The target is 3-hydroxybutyryl-CoA dehydratase from Negativicutes.

Target sequence: MKEISKGDVFILPAKNVTQAMINHYADAAEDHNPLHIDPEFAKTTRFGGTIAHGMLSVAFIQELMIRTFGRVWLENGVIEVSFMAPVRPGEVITTEAKVTKAVPAEGQGDKLQIRMQVVCLNGKKEKVIKGTTEVIVS

Starting nanobody, numbered sequentially along the chain: QVQLQESGGGLVEAGGSLRLSCLGSGLSPRFIKMGWFRQAPGKEREFVASIKLSDGSTNYADSVKGRFTISRDNAKNTVYLQMSSLKPEDTAVYYCAGSARGGVRVWGQGTQVTVSS

Predicted structure:
């Protein structure tokens, strides 16, 4: 990663969130709460149907960070988020990141501290998750 | 808010007490640590207290030691902050946070605590 500057924007291609995707994530994350995977249970809740795990949206942010920064993201990347809205099967989610800082890392003169504002948006451009990421690169 | 919901804030006189609650819904990720931070107007968010969910060990900011107690009720998936001997400088928005594996932190929406003199 050679040229990252304040204002740069990175976008993950849209994800079609399906019940199959949610079920696959449930297996991978070992989180089989029936709200996510059991339509009969979920329709009795205030959500009226299944919803994706909040951490599925974080996984989209992680994927964008890995595509942007590669292995270094796995070494020292940090994510802080707030969940804004549930994600339902059938929704199309886009993930966007904008660089808000790209400065020399304090006390690490040959390294660069990158901070980004990140968001996942549904098809109506409503935020479902928002937050920041931070990584130190060489 | 699906993941973390704070409650229990309000107005209280100096010397008084409040108990904040943070409900991690039964749908929350499995946090390894939960805690409280606060932010006064015009100031950066600062750490208040944390509790490690595996063993119940706690950590406190020096400014609240002896006055605040963090605790948990795993059956209710809830973390509490008991605040005693409140001072006007404790006035802030109090945020619940949960830390998950992989460098992920999740924030609640916050609850206002105002301590009048």
């Amino acid at each position: 990663m050679k040229e990252i500057s304040k204002g740069d924007v990175f976008i993950l291609p849209a994800k079609n969130v399906t019940q199959a995707m949610i079920n696959h994530y449930a297996d991978a994350a070992e989180d089989h709460n029936p709200l996510h995977i059991d339509p009969e249970f979920a329709k009795t809740t205030r959500f009226g149907g299944t919803i994706a795990h909040g951490m599925l949206s974080v996984a989209f942010i992680q994927e964008l960070m890995i595509r942007t920064f590669g292995r270094v993201w796995l070494e020292n990347g940090v994510i802080e988020v707030s969940f804004m809205a549930p994600v339902r099967p059938g929704e199309v989610i886009t993930t966007e990141a904008k660089v808000t800082k790209a400065v020399p890392a304090e006390g690490q003169g040959d390294k660069l501290q990158i901070r980004m504002q990140v968001v996942c948006l549904n098809g109506k451009k409503e935020k479902v998750i928002k937050g920041t990421t931070e990584v130190i690169v060489s | 808010q699906v993941q973390l919901q704070e409650s229990g804030g309000g107005l209280v006189e100096a010397g008084g007490s409040l108990r904040l609650s943070c409900l991690g819904s039964g749908l929350s990720p499995r946090f390894i640590k939960m805690g409280w931070f606060r932010q006064a107007p015009g100031k950066e968010r600062e750490f208040v207290a944390s509790i490690k969910l595996s063993d119940g060990s706690t950590n406190y900011a020096d400014s609240v030691k002896g006055r605040f107690t963090i605790s948990r009720d795993n059956a209710k998936n809830t973390v509490y902050l008991q605040m005693s001997s409140l001072k006007p400088e404790d006035t802030a928005v109090y945020y619940c946070a949960g830390s998950a594996r992989g460098g992920v932190r999740v924030w609640g929406q916050g609850t206002q605590v105002t301590v009048s003199s």

All structures and outcomes described here are computed predictions that have not been checked by experiment.

The first trial combined Leu27Ala and Val106Thr, and predicted binding was greatly diminished. The binder's Leu27, in CDR1, had rested against the target's Leu35 and Phe47, and Val106, in CDR3, against the target's Phe83. The mutant could not be placed reliably. Shrinking one hydrophobic side chain and making the other polar probably undermined these contacts, though either mutation could have been responsible.

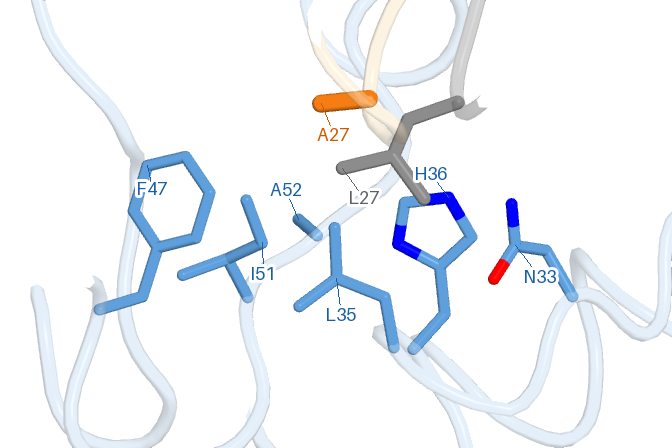
Leu27Ala near the target's Leu35 and Phe47, with the old side chain gray, the new one orange and target residues blue. Only one of the repeated predictions is pictured each time, with dashes for its possible hydrogen bonds; the discussion ignores those that don't recur across predictions.

Judged against the starting design, the Arg105Tyr variant's modelled hold was looser. Arg105, in CDR3, had formed backbone-to-backbone hydrogen bonds with the target's Ile79 and Val81, as neighboring strands do in a sheet. With tyrosine, no dependable binding arrangement emerged. Tyrosine has the same backbone groups, so those bonds alone did not explain the loss.

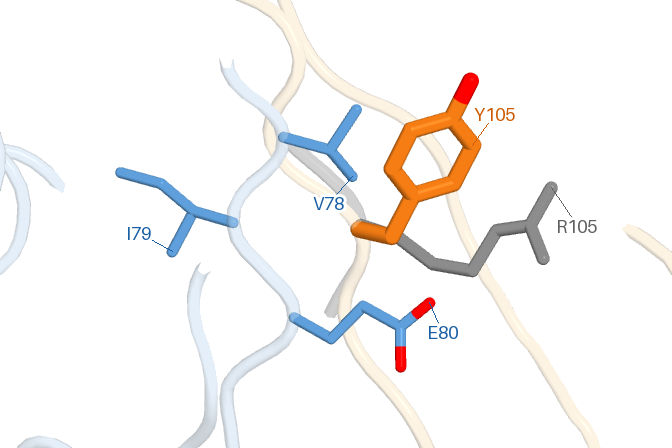
Arg105Tyr beside the target's Val78, Ile79 and Glu80.

Taken together, Val104Ser and Arg105Ala appeared to strongly disfavor binding in the model. The binder's Val104 had nestled against Met55 and Val58 on a target helix, next to Arg105's strand pairing, but this variant's position on the target was uncertain. Small, polar serine seemed a poor match for that greasy patch, although its effect was not isolated.

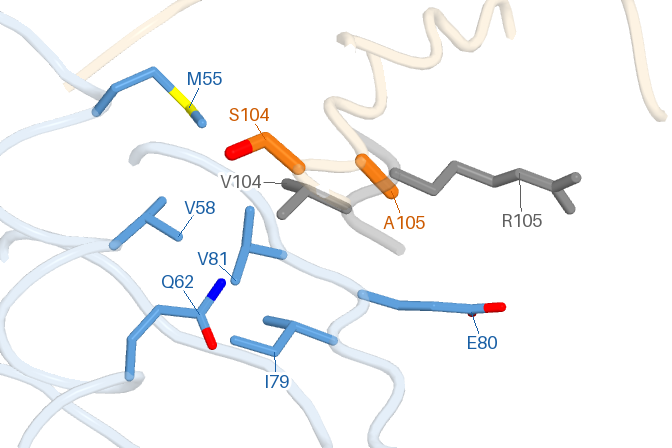
Val104Ser and Arg105Ala, overlaid on the earlier design's pose, with the target's Met55, Val58, Ile79 and Val81.

With Pro29Met in CDR1, affinity was predicted to increase. Proline had touched the target's Met55, while the longer, flexible methionine reached both Met55 and Phe83, plausibly burying more hydrophobic surface. The binder's Ser28 also gained contact and a hydrogen bond with the target's His36, and its framework residue Trp107 added a backbone hydrogen bond to the target's Ser82. This became the best design so far.

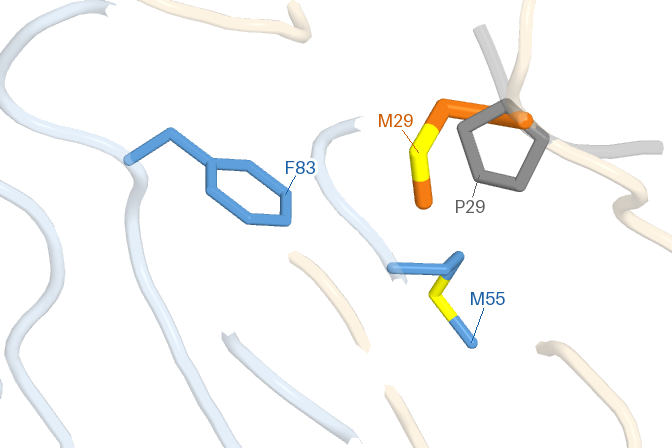
Pro29Met with the target's Met55 and Phe83.

The next trial added Arg30Ser in CDR1 and Gly103Gln in CDR3, and computed binding was enhanced. Arg30 had hydrogen-bonded to the backbone of the target's Glu30, whereas serine only grazed the target's Asp31 and Met55. Gln103 kept glycine's backbone bond to the target's Ile79 and supplied a side chain to lean on the adjacent Val78. The gain came even though the binder's Ser28 let go of the target's His36, and Met29 of the target's Met55. Both mutations were carried forward.

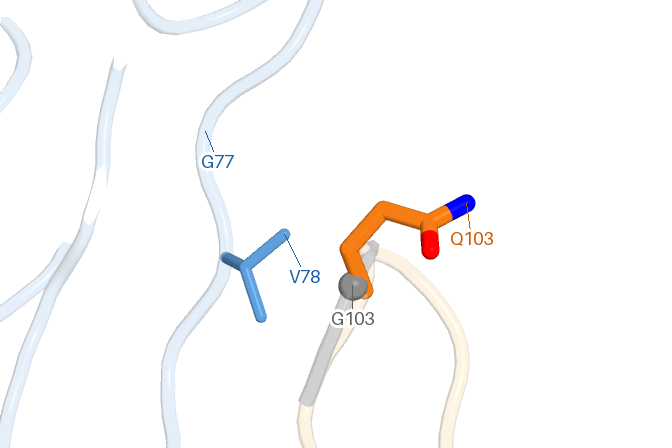
Gly103Gln beside the target's Gly77 and Val78.

Compared with this new best design, the Ser54Arg variant's predicted grip was neither firmer nor looser. Neither side chain at this CDR2 position made lasting contact with the target, and the mutation was not kept.

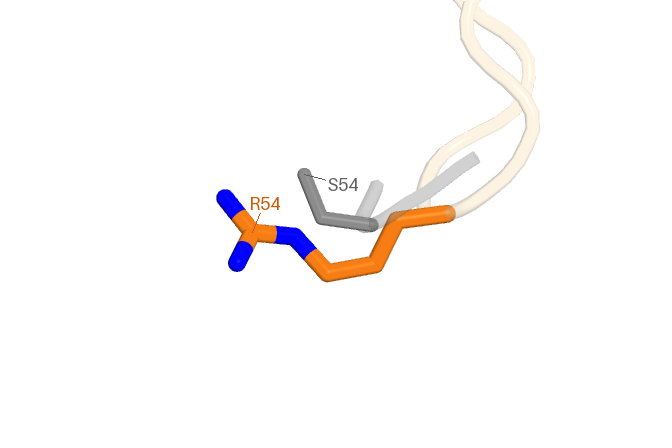
Ser54Arg, with no target residue close enough to draw.

Paired with Ser54Arg, the reversion Ser30Arg appeared to disfavor predicted binding. Arg30 replaced serine's faint contacts with its old bond to the backbone of the target's Glu30, while Arg54 stayed out of the interface. Since Ser54Arg alone had been neutral, Arg30 was the likely cause. An extra hydrogen bond may not repay the cost of accommodating a long, charged side chain.

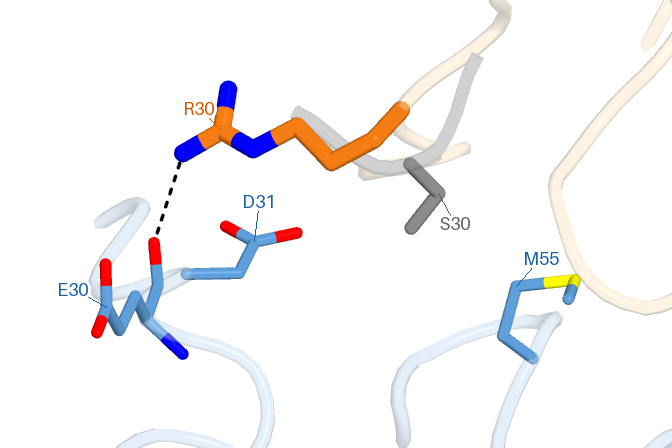
Ser30Arg with the target's Glu30, Asp31 and Met55.

With Met29Tyr, expected affinity decreased. By now the binder's Met29 had no consistent partner, whereas tyrosine lay against the target's Ala29, Glu30 and Asp31. A bulky aromatic ring may have suited this acidic stretch poorly, despite the added contact.

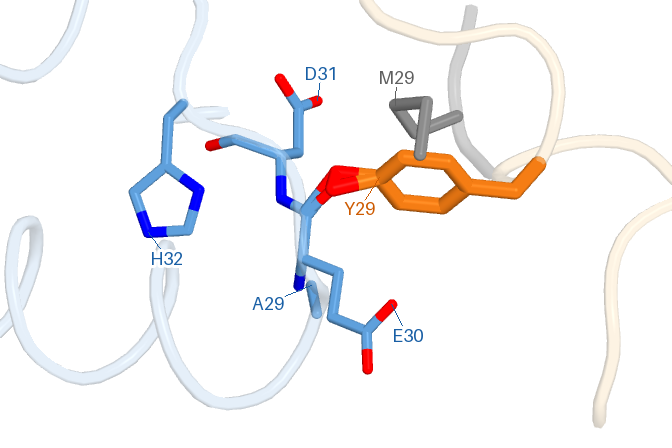
Met29Tyr near the target's Ala29, Glu30 and Asp31.

Another trial made Met29Ser, and modelled binding was preserved. Unlike methionine, serine touched the target's Asp31 and hydrogen-bonded to it. That bond may simply have replaced one with water. The best design so far kept Met29.

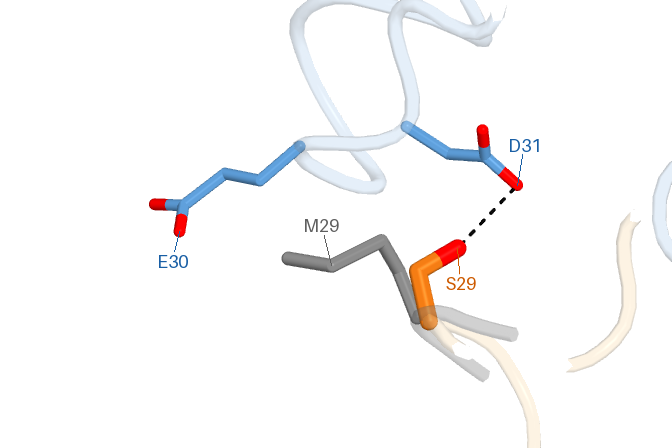
Met29Ser beside the target's Glu30 and Asp31.

Against the best design so far, the variant with Met29Pro and Met34Val had a firmer predicted hold. The restored proline settled against the target's Asp31, while CDR1 position 34 had no stable target contact before or after. Proline may have stiffened the loop and valine may have altered its support, but neither was tested alone in this design. Both were carried forward. Replacing this same proline had helped earlier, which suggested that its value depended on the surrounding residues.

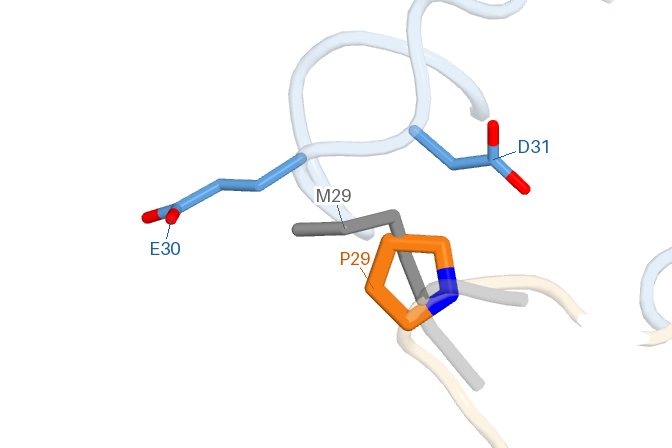
Met29Pro next to the target's Glu30 and Asp31.

In combination, Ser28Asp and Ser54Arg were predicted to disfavor binding. The binder's Ser28 had only brushed the target's Asp31. Aspartate reached the target's Met55 but also brought a negative charge close to Asp31, so repulsion was a likely cost. Arg54 again found no steady partner.

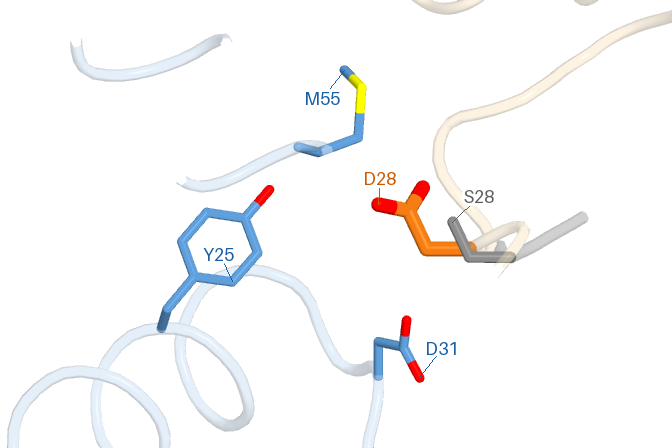
Ser28Asp with the target's Tyr25, Asp31 and Met55.

With Ser28Arg and Gln103Asp, computed affinity fell sharply. Arg28 made fuller contact with the target's Asp31 than serine had, while the binder's Pro29 lost its contact there. Asp103 kept glutamine's interactions with the target's Val78 and Ile79, and the binder's Val106 gained contact with the target's Val81. The contacts did not readily explain so large a drop, though a charge beside hydrophobic Val78 may have been costly.

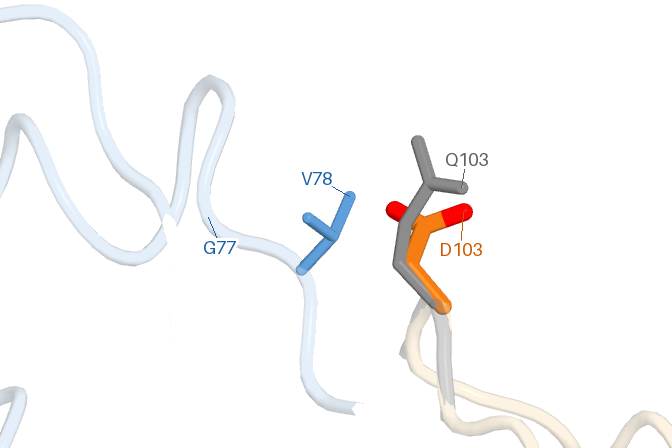
Gln103Asp beside the target's Gly77 and Val78.

Lys52Arg and Ser54Arg came next, and predicted binding was essentially unchanged. Neither CDR2 position engaged the target consistently, before or after, and neither mutation was kept.

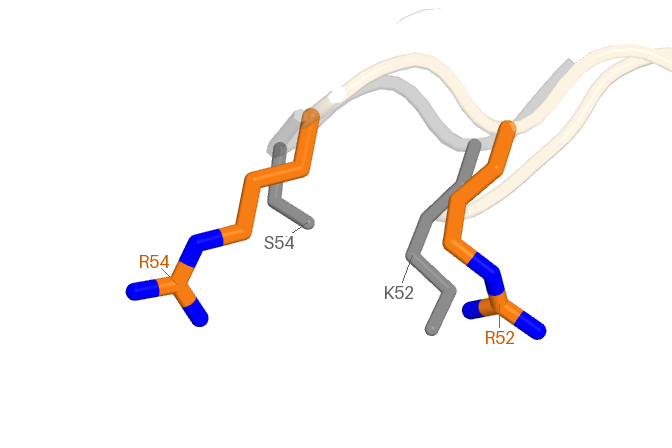
Lys52Arg and Ser54Arg, with no target residue near enough to show.

Relative to the best design so far, the variant with Gly102Asp and Arg105Leu had a far looser modelled hold. In CDR3, Asp102 skimmed the target's Gln62 and Gly77 just as glycine had. Leu105 retained the backbone bonds to the target's Ile79 and Val81 and lay against Glu80 between them. Losing glycine's flexibility, or a positive charge near that glutamate, could have been responsible.

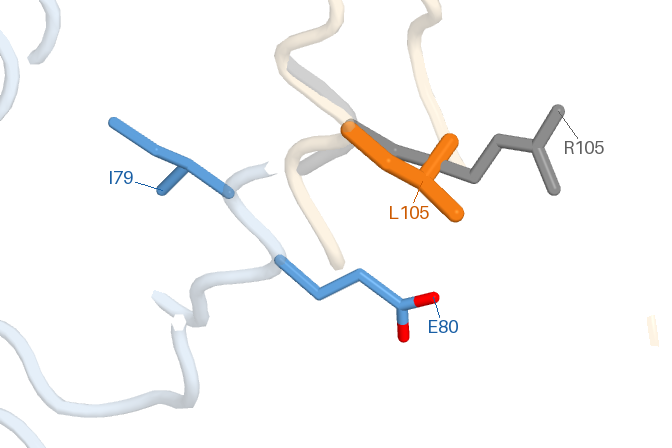
Arg105Leu with the target's Ile79 and Glu80.

Taken on its own, Ser28Asp appeared to disfavor binding in the model. Aspartate pressed against the target's Asp31, which serine had scarcely reached, and new contacts between the binder's Gln1 and the target's His53 and Gly54 did not compensate. This supported charge repulsion as the reason for the earlier loss with Ser28Asp.

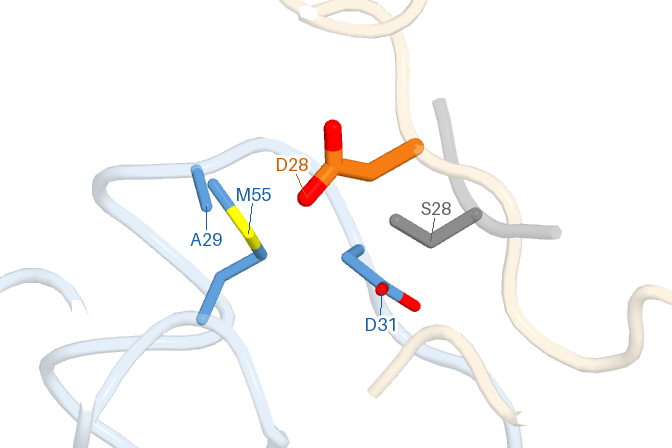
Ser28Asp near the target's Ala29, Asp31 and Met55.

With Ser30Ile, affinity was expected to decrease. In the best design so far, Ser30 had come to rest against the target's Met55, and isoleucine touched the same residue. Together with the arginine result, this suggested that a small side chain fitted best here, even beside a hydrophobic partner.

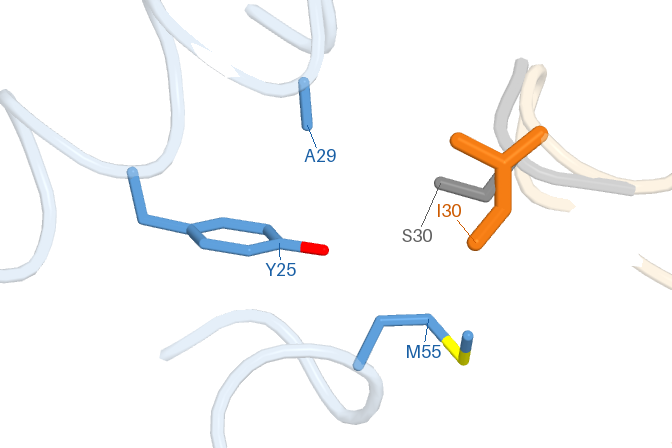
Ser30Ile with the target's Tyr25, Ala29 and Met55.

The best design overall carried Arg30Ser, Met34Val and Gly103Gln, with position 29 back at its original proline. It was predicted to bind far better than the starting nanobody, with moderate confidence in the modelled interface.

Final sequence: QVQLQESGGGLVEAGGSLRLSCLGSGLSPSFIKVGWFRQAPGKEREFVASIKLSDGSTNYADSVKGRFTISRDNAKNTVYLQMSSLKPEDTAVYYCAGSARGQVRVWGQGTQVTVSS

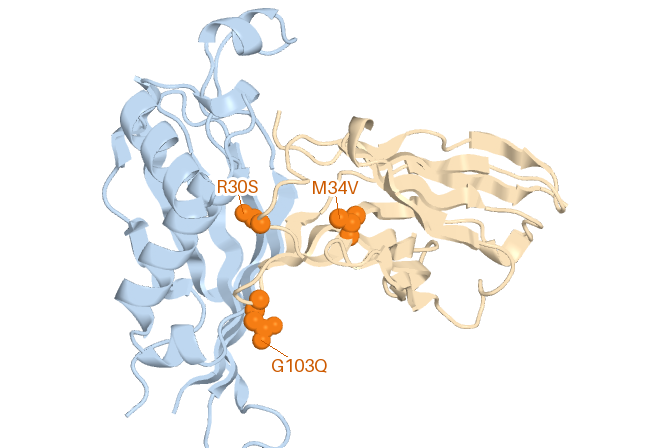
The whole final complex, with the target pale blue, the binder pale orange and the side chains that differ from the start as orange spheres.

For this target, the predictions favored a binder that laid CDR3 along the target strand from Val78 to Phe83. The binder's Gln103, Arg105 and framework Trp107 supplied the backbone hydrogen bonds, with Gln103 also covering the target's Val78 and Trp107 bonding to its Glu80. Hydrophobic side chains flanked this pairing: Val104 against the target's Val58 and Ile79, and Val2 and Val106 against its Phe83. In CDR1, the favored arrangement put a small serine at 30 against the target's Met55 and, with Val34 present, proline at 29 against its Asp31.

The predictions argued against a negative charge at binder position 28, tyrosine at 29 or 105, and bulky residues at 30. Shrinking Leu27, making Val104 or Val106 polar, putting arginine at 28, putting aspartate at 102 or 103, and replacing Arg105 with alanine or leucine all accompanied large predicted losses, but were tested only in pairs. Arginines at CDR2 positions 52 and 54, away from the interface, offered no predicted gain.